The target is the DUF2188 domain-containing protein from Sandaracinus amylolyticus.

Target sequence: MDGRTVYHVEPEDDLWRVKLAGDSLNEYADTKESAIARAKQLARRAPRAQVVIFDEDGRVEQEIYFDPTTERSI

Starting minibinder: QQQQGSLLSESELEELRELYRQMRQQFRQLQQLLWQLEEADPEDDEQRAAYREEFNTMSPQLRAMRRVLRSQ

Computed backbone of the complex, before any changes:
Amino acid sequence: MDGRTVYHVEPEDDLWRVKLAGDSLNEYADTKESAIARAKQLARRAPRAQVVIFDEDGRVEQEIYFDPTTERSI
Amino acid sequence: QQQQGSLLSESELEELRELYRQMRQQFRQLQQLLWQLEEADPEDDEQRAAYREEFNTMSPQLRAMRRVLRSQ
């Protein structure tokens, strides 16, 4: 929207999808932890980014913001 | 009561479960390799492209196998 890059981490059929919002599939990981680590790695490369982590029920579990000075978990 | 049509015998189901487990392990190893290659040489995209194509082929196959296993 306002130049913020948004990565989603969500479950899919026993895998975990790391996806750039509004685009085709990005990557799959075998575990939630690996998917989150990958999403953070990608987010650090963008000037303004966010990682949105979903739980097993498809609800937002956590949002992590990345900006040019710090990265913080909410 | 399961209403799923079983087209697989018990021995075929055992073979599919083992194949699924082996493919899950290969999938994990390939992800780790792609991640390591990107960290080591971000500019060598041609080598990663071949591995990425294989990786992208594996995820729908894994999902299809899981759906068959769940229908049993």
């Amino acid at each position: 929207m306002d130049g913020r890059t948004v990565y989603h981490v969500e479950p899919e059929d026993d895998l975990w999808r790391v996806k750039l919002a509004g685009d085709s599939l990005n990557e799959y990981a075998d575990t939630k932890e690996s998917a989150i680590a990958r999403a953070k790695q990608l987010a650090r490369r963008a000037p303004r980014a966010q990682v949105v982590i979903f739980d097993e029920d498809g609800r937002v579990e956590q949002e992590i913001y990345f900006d040019p000075t710090t990265e913080r978990s909410i | 009561q399961q209403q799923q049509g079983s087209l697989l015998s018990e021995s075929e189901l055992e073979e599919l479960r083992e194949l699924y487990r082996q493919m899950r392990q290969q999938f994990r190893q390939l992800q780790q390799l792609l991640w390591q290659l990107e960290e080591a040489d971000p500019e060598d995209d041609e080598q990663r492209a071949a591995y990425r194509e294989e990786f992208n082929t594996m995820s729908p196959q894994l999902r299809a196998m899981r759906r068959v296993l769940r229908s049993q």

Every structure and outcome here is computed by a prediction model, not measured in an assay.

Round 1 makes three swaps in the binder: E38A, S59A and R63A. E38 forms salt bridges with target R38 and R45, S59 rests against target Y28, and R63 pairs with target E12 and D13. Predicted binding is weaker, and no reliable pose emerges. Removing charge pairs from both helices is a likely cause, and the starting design remains the incumbent.

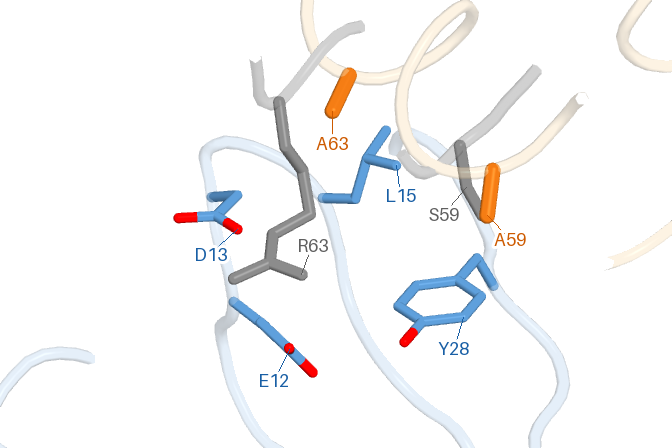
R63A and S59A near target E12, D13 and Y28, with old side chains gray, new ones orange and target residues blue. The close-ups each come from a single predicted structure, whose polar contacts are dashed; only those that persist from model to model count as bonds in the text.

Round 2 tries Q31W on helix 1, where the glutamine only grazes target Y28. The modelled interaction gets weaker. Tryptophan may fit poorly in these surroundings, but there is no dependable pose to show how.

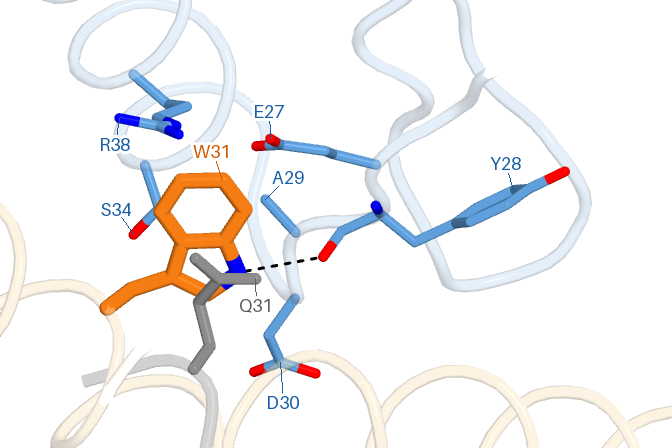
Q31W beside target Y28, A29, D30 and S34.

Round 3 combines R24N, R28K and F55S. Both helix 1 arginines pair with target D30, R24 also hydrogen-bonds to the target's D14 backbone, and F55 on helix 2 leans on target Y28. Predicted binding is reduced, with the binder's placement uncertain. Asparagine lacks the charge and serine the ring, so either loss could matter.

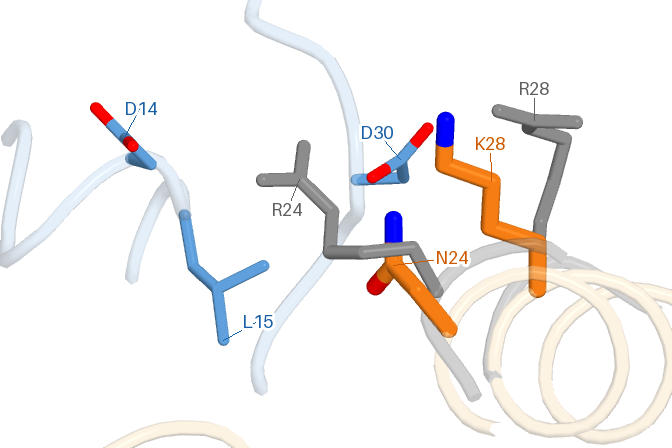
R24N and R28K overlaid on the earlier pose, near target D14, L15 and D30.

In round 4, R24M, R63Y and R66K replace arginines that bridge to target D30, E12/D13 and D14, respectively. The result is weaker predicted binding and no trustworthy pose. Taking two positive charges away from this acidic surface probably contributes.

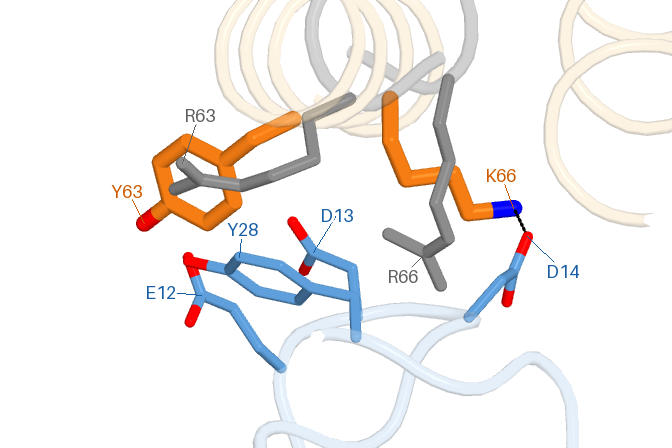
R63Y and R66K with target E12, D13, D14 and Y28.

Round 5 tests R66A alone, removing a helix 2 salt bridge to target D14. Predicted binding is much stronger, and this becomes the incumbent. A66 still touches D14, while binder Y20 gains a hydrogen bond to it, Q31 gains one to target D30, and R63 reaches target L15. The long arginine may have kept its neighbours from settling into better contacts.

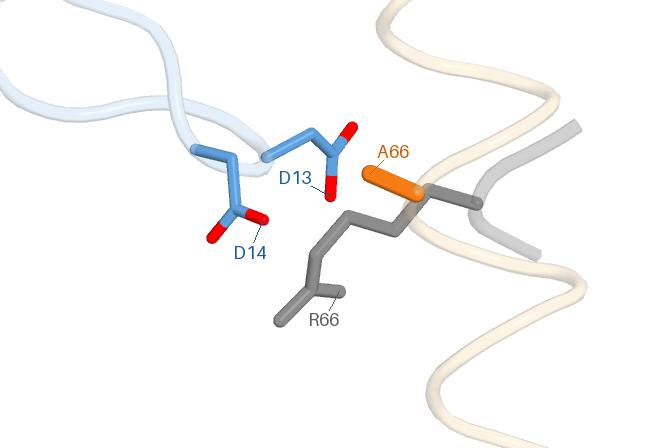
R66A next to target D13 and D14.

Round 6 brings R28H, E38G and R63E. The old residues pair with target D30, R38/R45 and E12, respectively. Predicted binding drops sharply, and the model cannot place the binder reliably. Glutamate at 63 would face like charges, and glycine may also loosen helix 1.

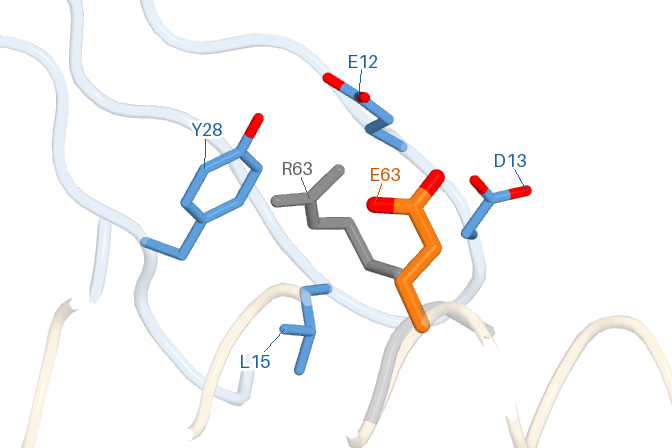
R63E overlaid on the earlier pose, near target E12, D13, L15 and Y28.

Round 7 makes Q22R, W35F and R48K. Only W35, on helix 1, has steady contacts, lying against target A29, S34 and R38. Predicted binding is improved, so all three swaps carry forward. F35 sits against A37, R38 and Q41 of the target's helix, with a backbone hydrogen bond to Q41. Binder R24 and E39 gain salt bridges to target D30 and R44, though Q31 gives up a hydrogen bond to D30. The smaller ring plausibly suits this helix better, but it is not tested alone.

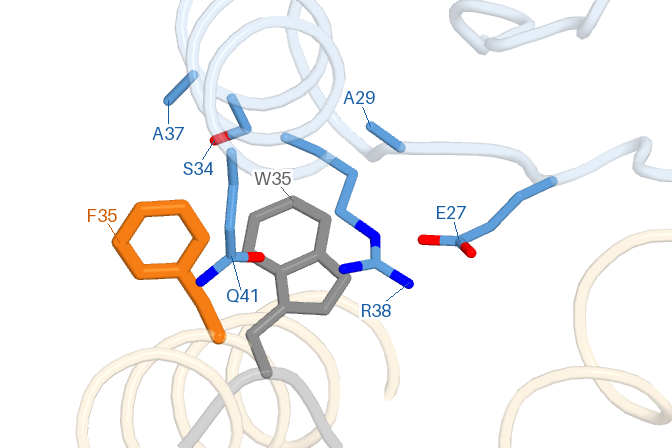
W35F among target A29, S34, A37, R38 and Q41.

Round 8 is L37M, at a helix 1 position with no consistent target contact. The modelled interaction gets much weaker, leaving no credible pose. The contacts don't explain this one.

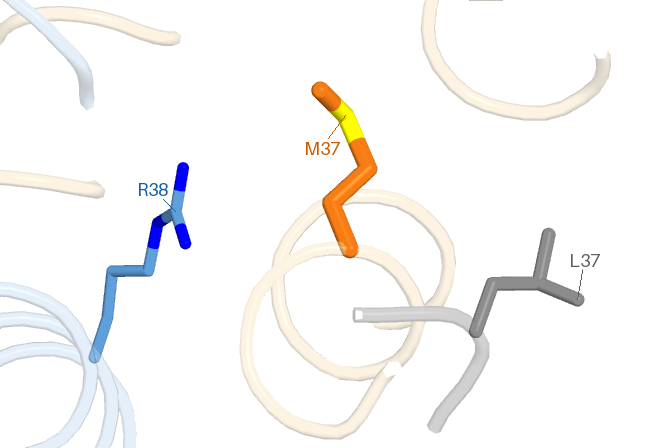
L37M overlaid on the earlier pose, near target R38.

Round 9 tries Q31F. In the incumbent, Q31 touches target A29 and hydrogen-bonds to the target's D30 backbone. Predicted binding is greatly reduced. The binder adopts another pose, in which F31 has no lasting partner. Phenylalanine cannot make that hydrogen bond, and in this sequence it apparently finds nothing to compensate.

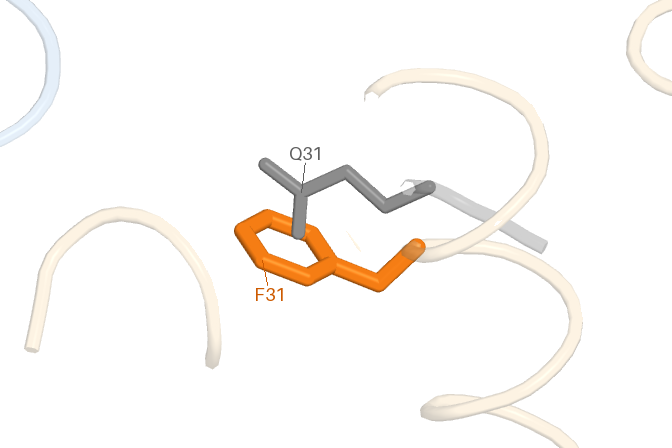
Q31F, with the old binder superimposed on the new pose.

Round 10 combines L34F, Y51L and R70K. L34 and Y51 make no regular contact, while R70 on helix 2 bridges to target D13 and D14. Predicted binding is weaker. F34 picks up target R38, but L51 and K70 engage nothing steadily, and binder E39 loses its bridge to target R44. The lost charge pairs may outweigh the new packing.

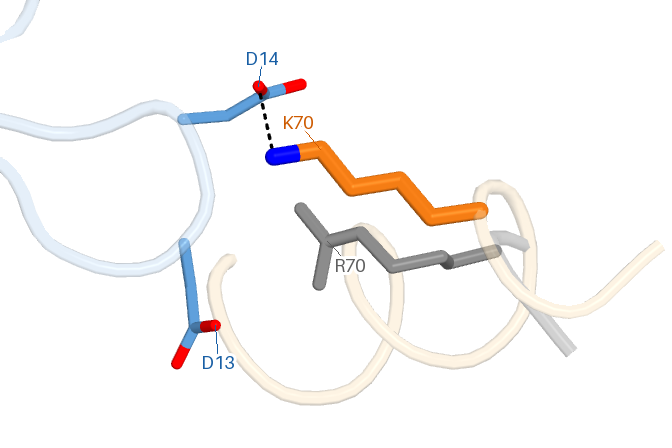
R70K with target D13 and D14.

Round 11 makes Y20S, Q31F and A66S. Y20 hydrogen-bonds to target D14, A66 sits against that same aspartate, and Q31 holds the target's D30 backbone. The modelled interaction is far weaker, with no settled pose. Serine is probably too short to replace the tyrosine, though the other swaps may share the cost.

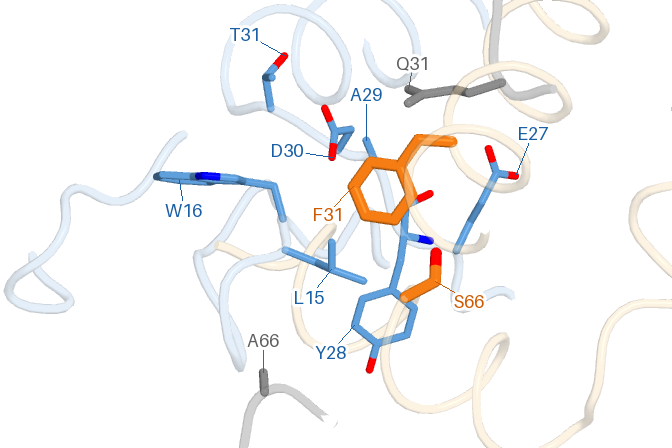
Q31F and A66S overlaid on the earlier pose, near target L15, Y28, A29 and D30.

Round 12 pairs Y20S and Q31F with R70K, changing side chains that bond to target D14, D30 and D13/D14, respectively. Predicted binding falls steeply. The binder shifts, with S20 and F31 lacking steady partners and K70 just brushing target V6 and A21. Losing several polar anchors likely unseats it.

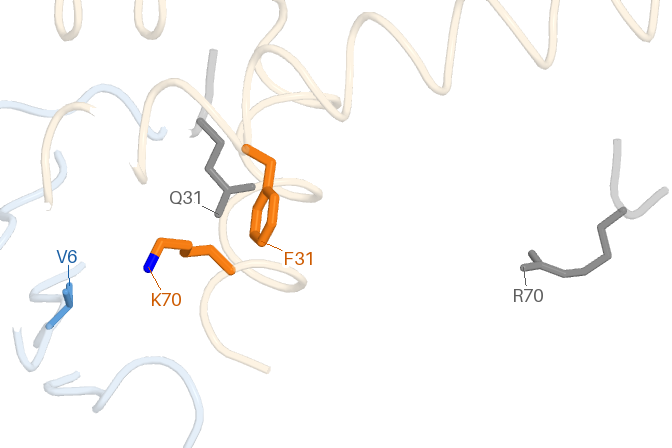
Q31F and R70K near target V6, with the old binder superimposed on the new pose.

Round 13 changes helix 1 with F27R, Q31H and E39T. F27 covers target L15, Y28, A29 and D30, Q31 meets target A29 and D30, and E39 bonds to target Q41 and R44. Predicted binding is much weaker, and the pose is unresolved. Arginine would put a charge on a partly nonpolar patch, while threonine cannot keep the salt bridge.

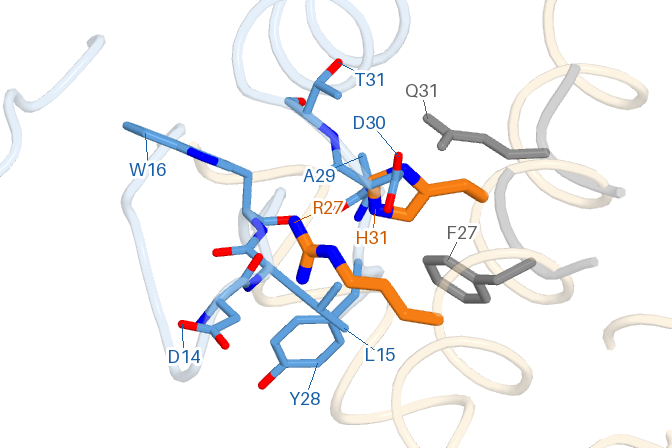
Q31H and F27R overlaid on the earlier pose, near target L15, Y28, A29 and D30.

Round 14 tries Q31F, A66S and S71A. Q31 contacts target A29 and D30, A66 contacts target D14, and S71 has no stable partner. Again the modelled interaction gets far weaker, without a reliable pose. Q31F alone is already costly in this incumbent, so this says little about the other two.

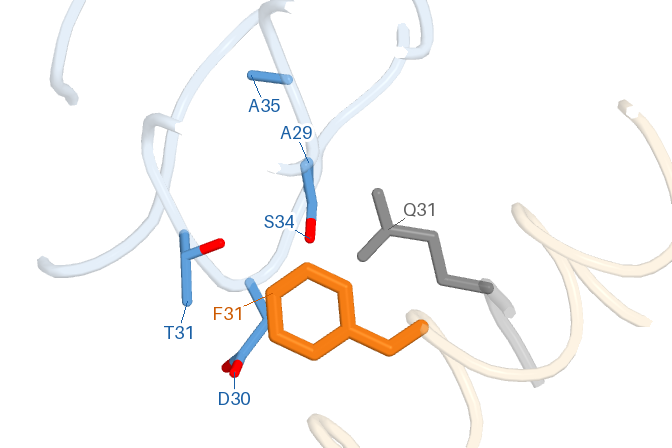
Q31F overlaid on the earlier pose, near target A29, D30, T31 and S34.

Round 15 introduces E38M, R52E and R67Y. Binder E38 pairs with target R38 and R45, R52 lies near the like-charged target R38, and R67 pairs with target D13. Predicted binding is heavily reduced, and placement is uncertain. Any relief of repulsion at 52 seems too small to offset the lost salt bridges.

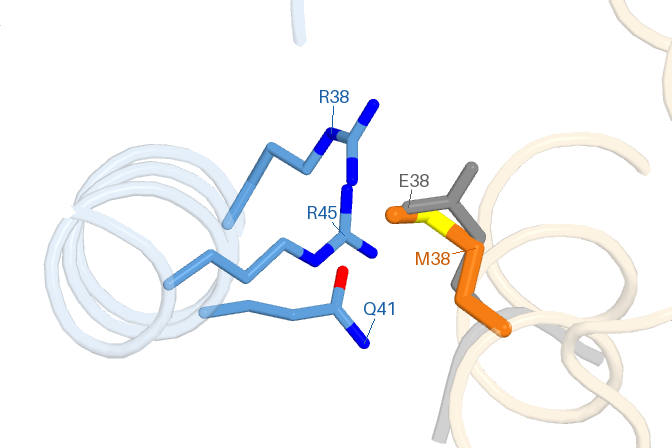
E38M overlaid on the earlier pose, near target R38, Q41 and R45.

Round 16 makes E39H, R63L and A66R. E39 bonds to target Q41 and R44, R63 bridges to target E12, and A66 touches target D14. Predicted binding is far weaker. In a different pose, H39 skims target D2, L63 meets target D57, and R66 has no steady contact. Broken charge pairs and the return of arginine at 66 could both contribute.

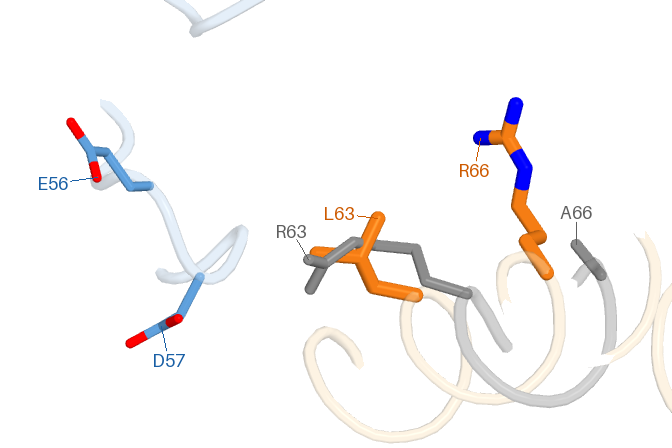
R63L and A66R near target E56 and D57, with the old binder superimposed on the new pose.

Round 17 tests R24Q, F55L and R63F. R24 bonds to target D14 and D30, F55 touches target E27, and R63 pairs with target E12 while lying along D13, L15 and Y28. The modelled interaction weakens greatly. F63 keeps those neighbours without the salt bridge, Q24 hardly reaches D30, and L55 loses contact. Packing alone apparently cannot replace what these residues supplied together.

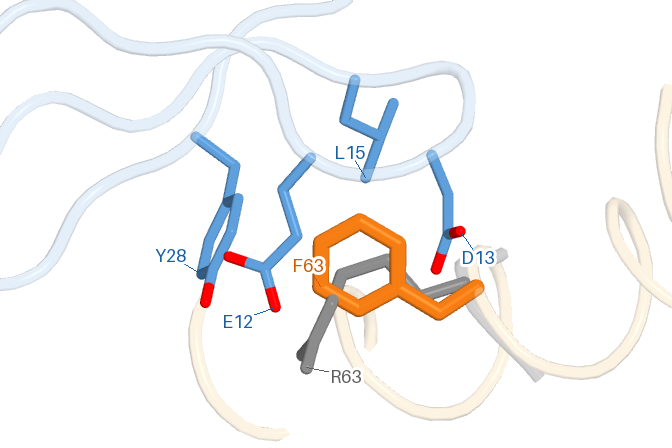
R63F among target E12, D13, L15 and Y28.

Round 18 combines F27V, E38L and A66S. F27 covers the patch around target Y28, E38 pairs with target R38 and R45, and A66 abuts target D14. Predicted binding is much reduced, with no convincing pose. Valine probably covers too little of the patch, and leucine offers the target's arginines no countercharge.

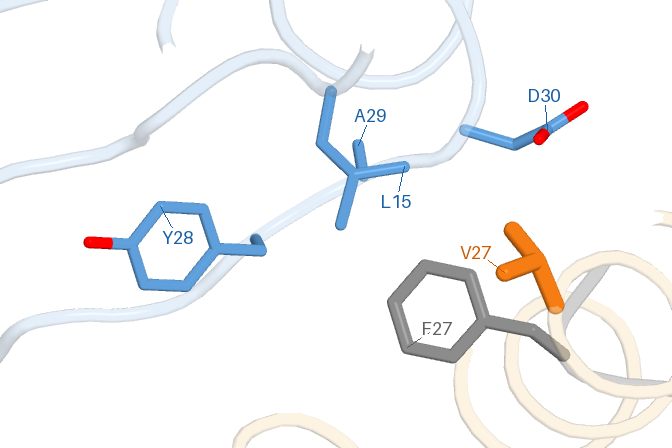
F27V overlaid on the earlier pose, near target L15, Y28, A29 and D30.

Round 19 makes L7K, Q31F and S59A. L7 is in a loop with no persistent contact, Q31 meets target A29 and D30, and S59 touches target Y28. Predicted binding is stronger, and all three swaps are kept. F31 now nestles against target A29, S34 and R38, and A59 stays on Y28. Binder R52 gains a salt bridge to target E27, while R24 trades its bridge to target D30 for one to D14. Since Q31F alone does badly, context matters. Alanine at 59 may let the helices seat so that the ring fits, but a role for L7K cannot be excluded.

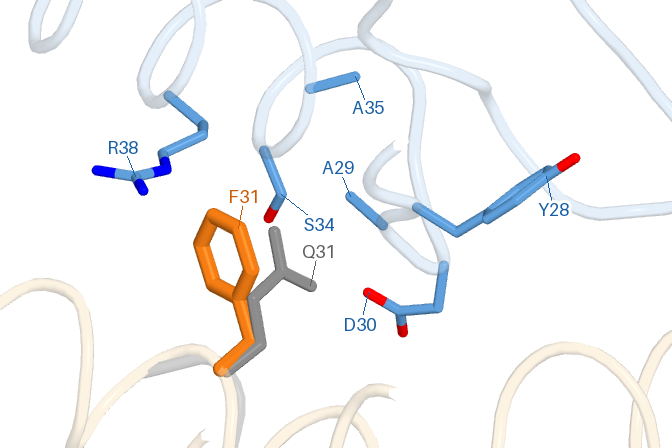
Q31F among target Y28, A29, D30, S34 and R38.

That design is the best overall. It carries L7K, Q22R, Q31F, W35F, R48K, S59A and R66A, with a confidently modelled interface and much stronger predicted binding than the start.

Final sequence: QQQQGSKLSESELEELRELYRRMRQQFRQLFQLLFQLEEADPEDDEQKAAYREEFNTMAPQLRAMARVLRSQ

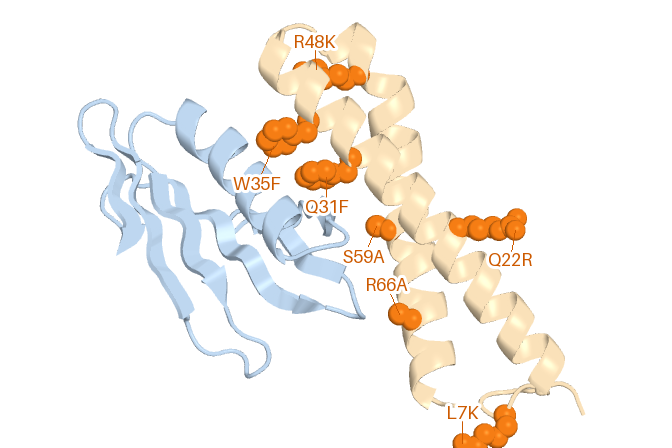
The final complex, with the target pale blue, the binder pale orange and side chains changed from the start as orange spheres.

For this target, the predictions favor an aromatic centre between two oppositely charged regions. Toward the target's acidic E12, D13, D14 and D30, they favor binder arginines at 24, 28, 63, 67 and 70, a hydrogen-bonding tyrosine at 20, and a small alanine at 66. Toward target R44 and R45, they favor glutamates at binder 38 and 39. In between, binder F27 and A59 cover target Y28, and F35 lies along the target's helix. Phenylalanine at 31 is favored only alongside K7 and A59; otherwise glutamine is the safer choice.

The predictions argue against neutralizing or reversing those charges, shrinking F27, restoring arginine at 66, or assuming that a binder residue without target contacts, such as L37, is free to change. Most of these preferences come from grouped swaps, so the overall pattern is better supported than any one residue's share in it.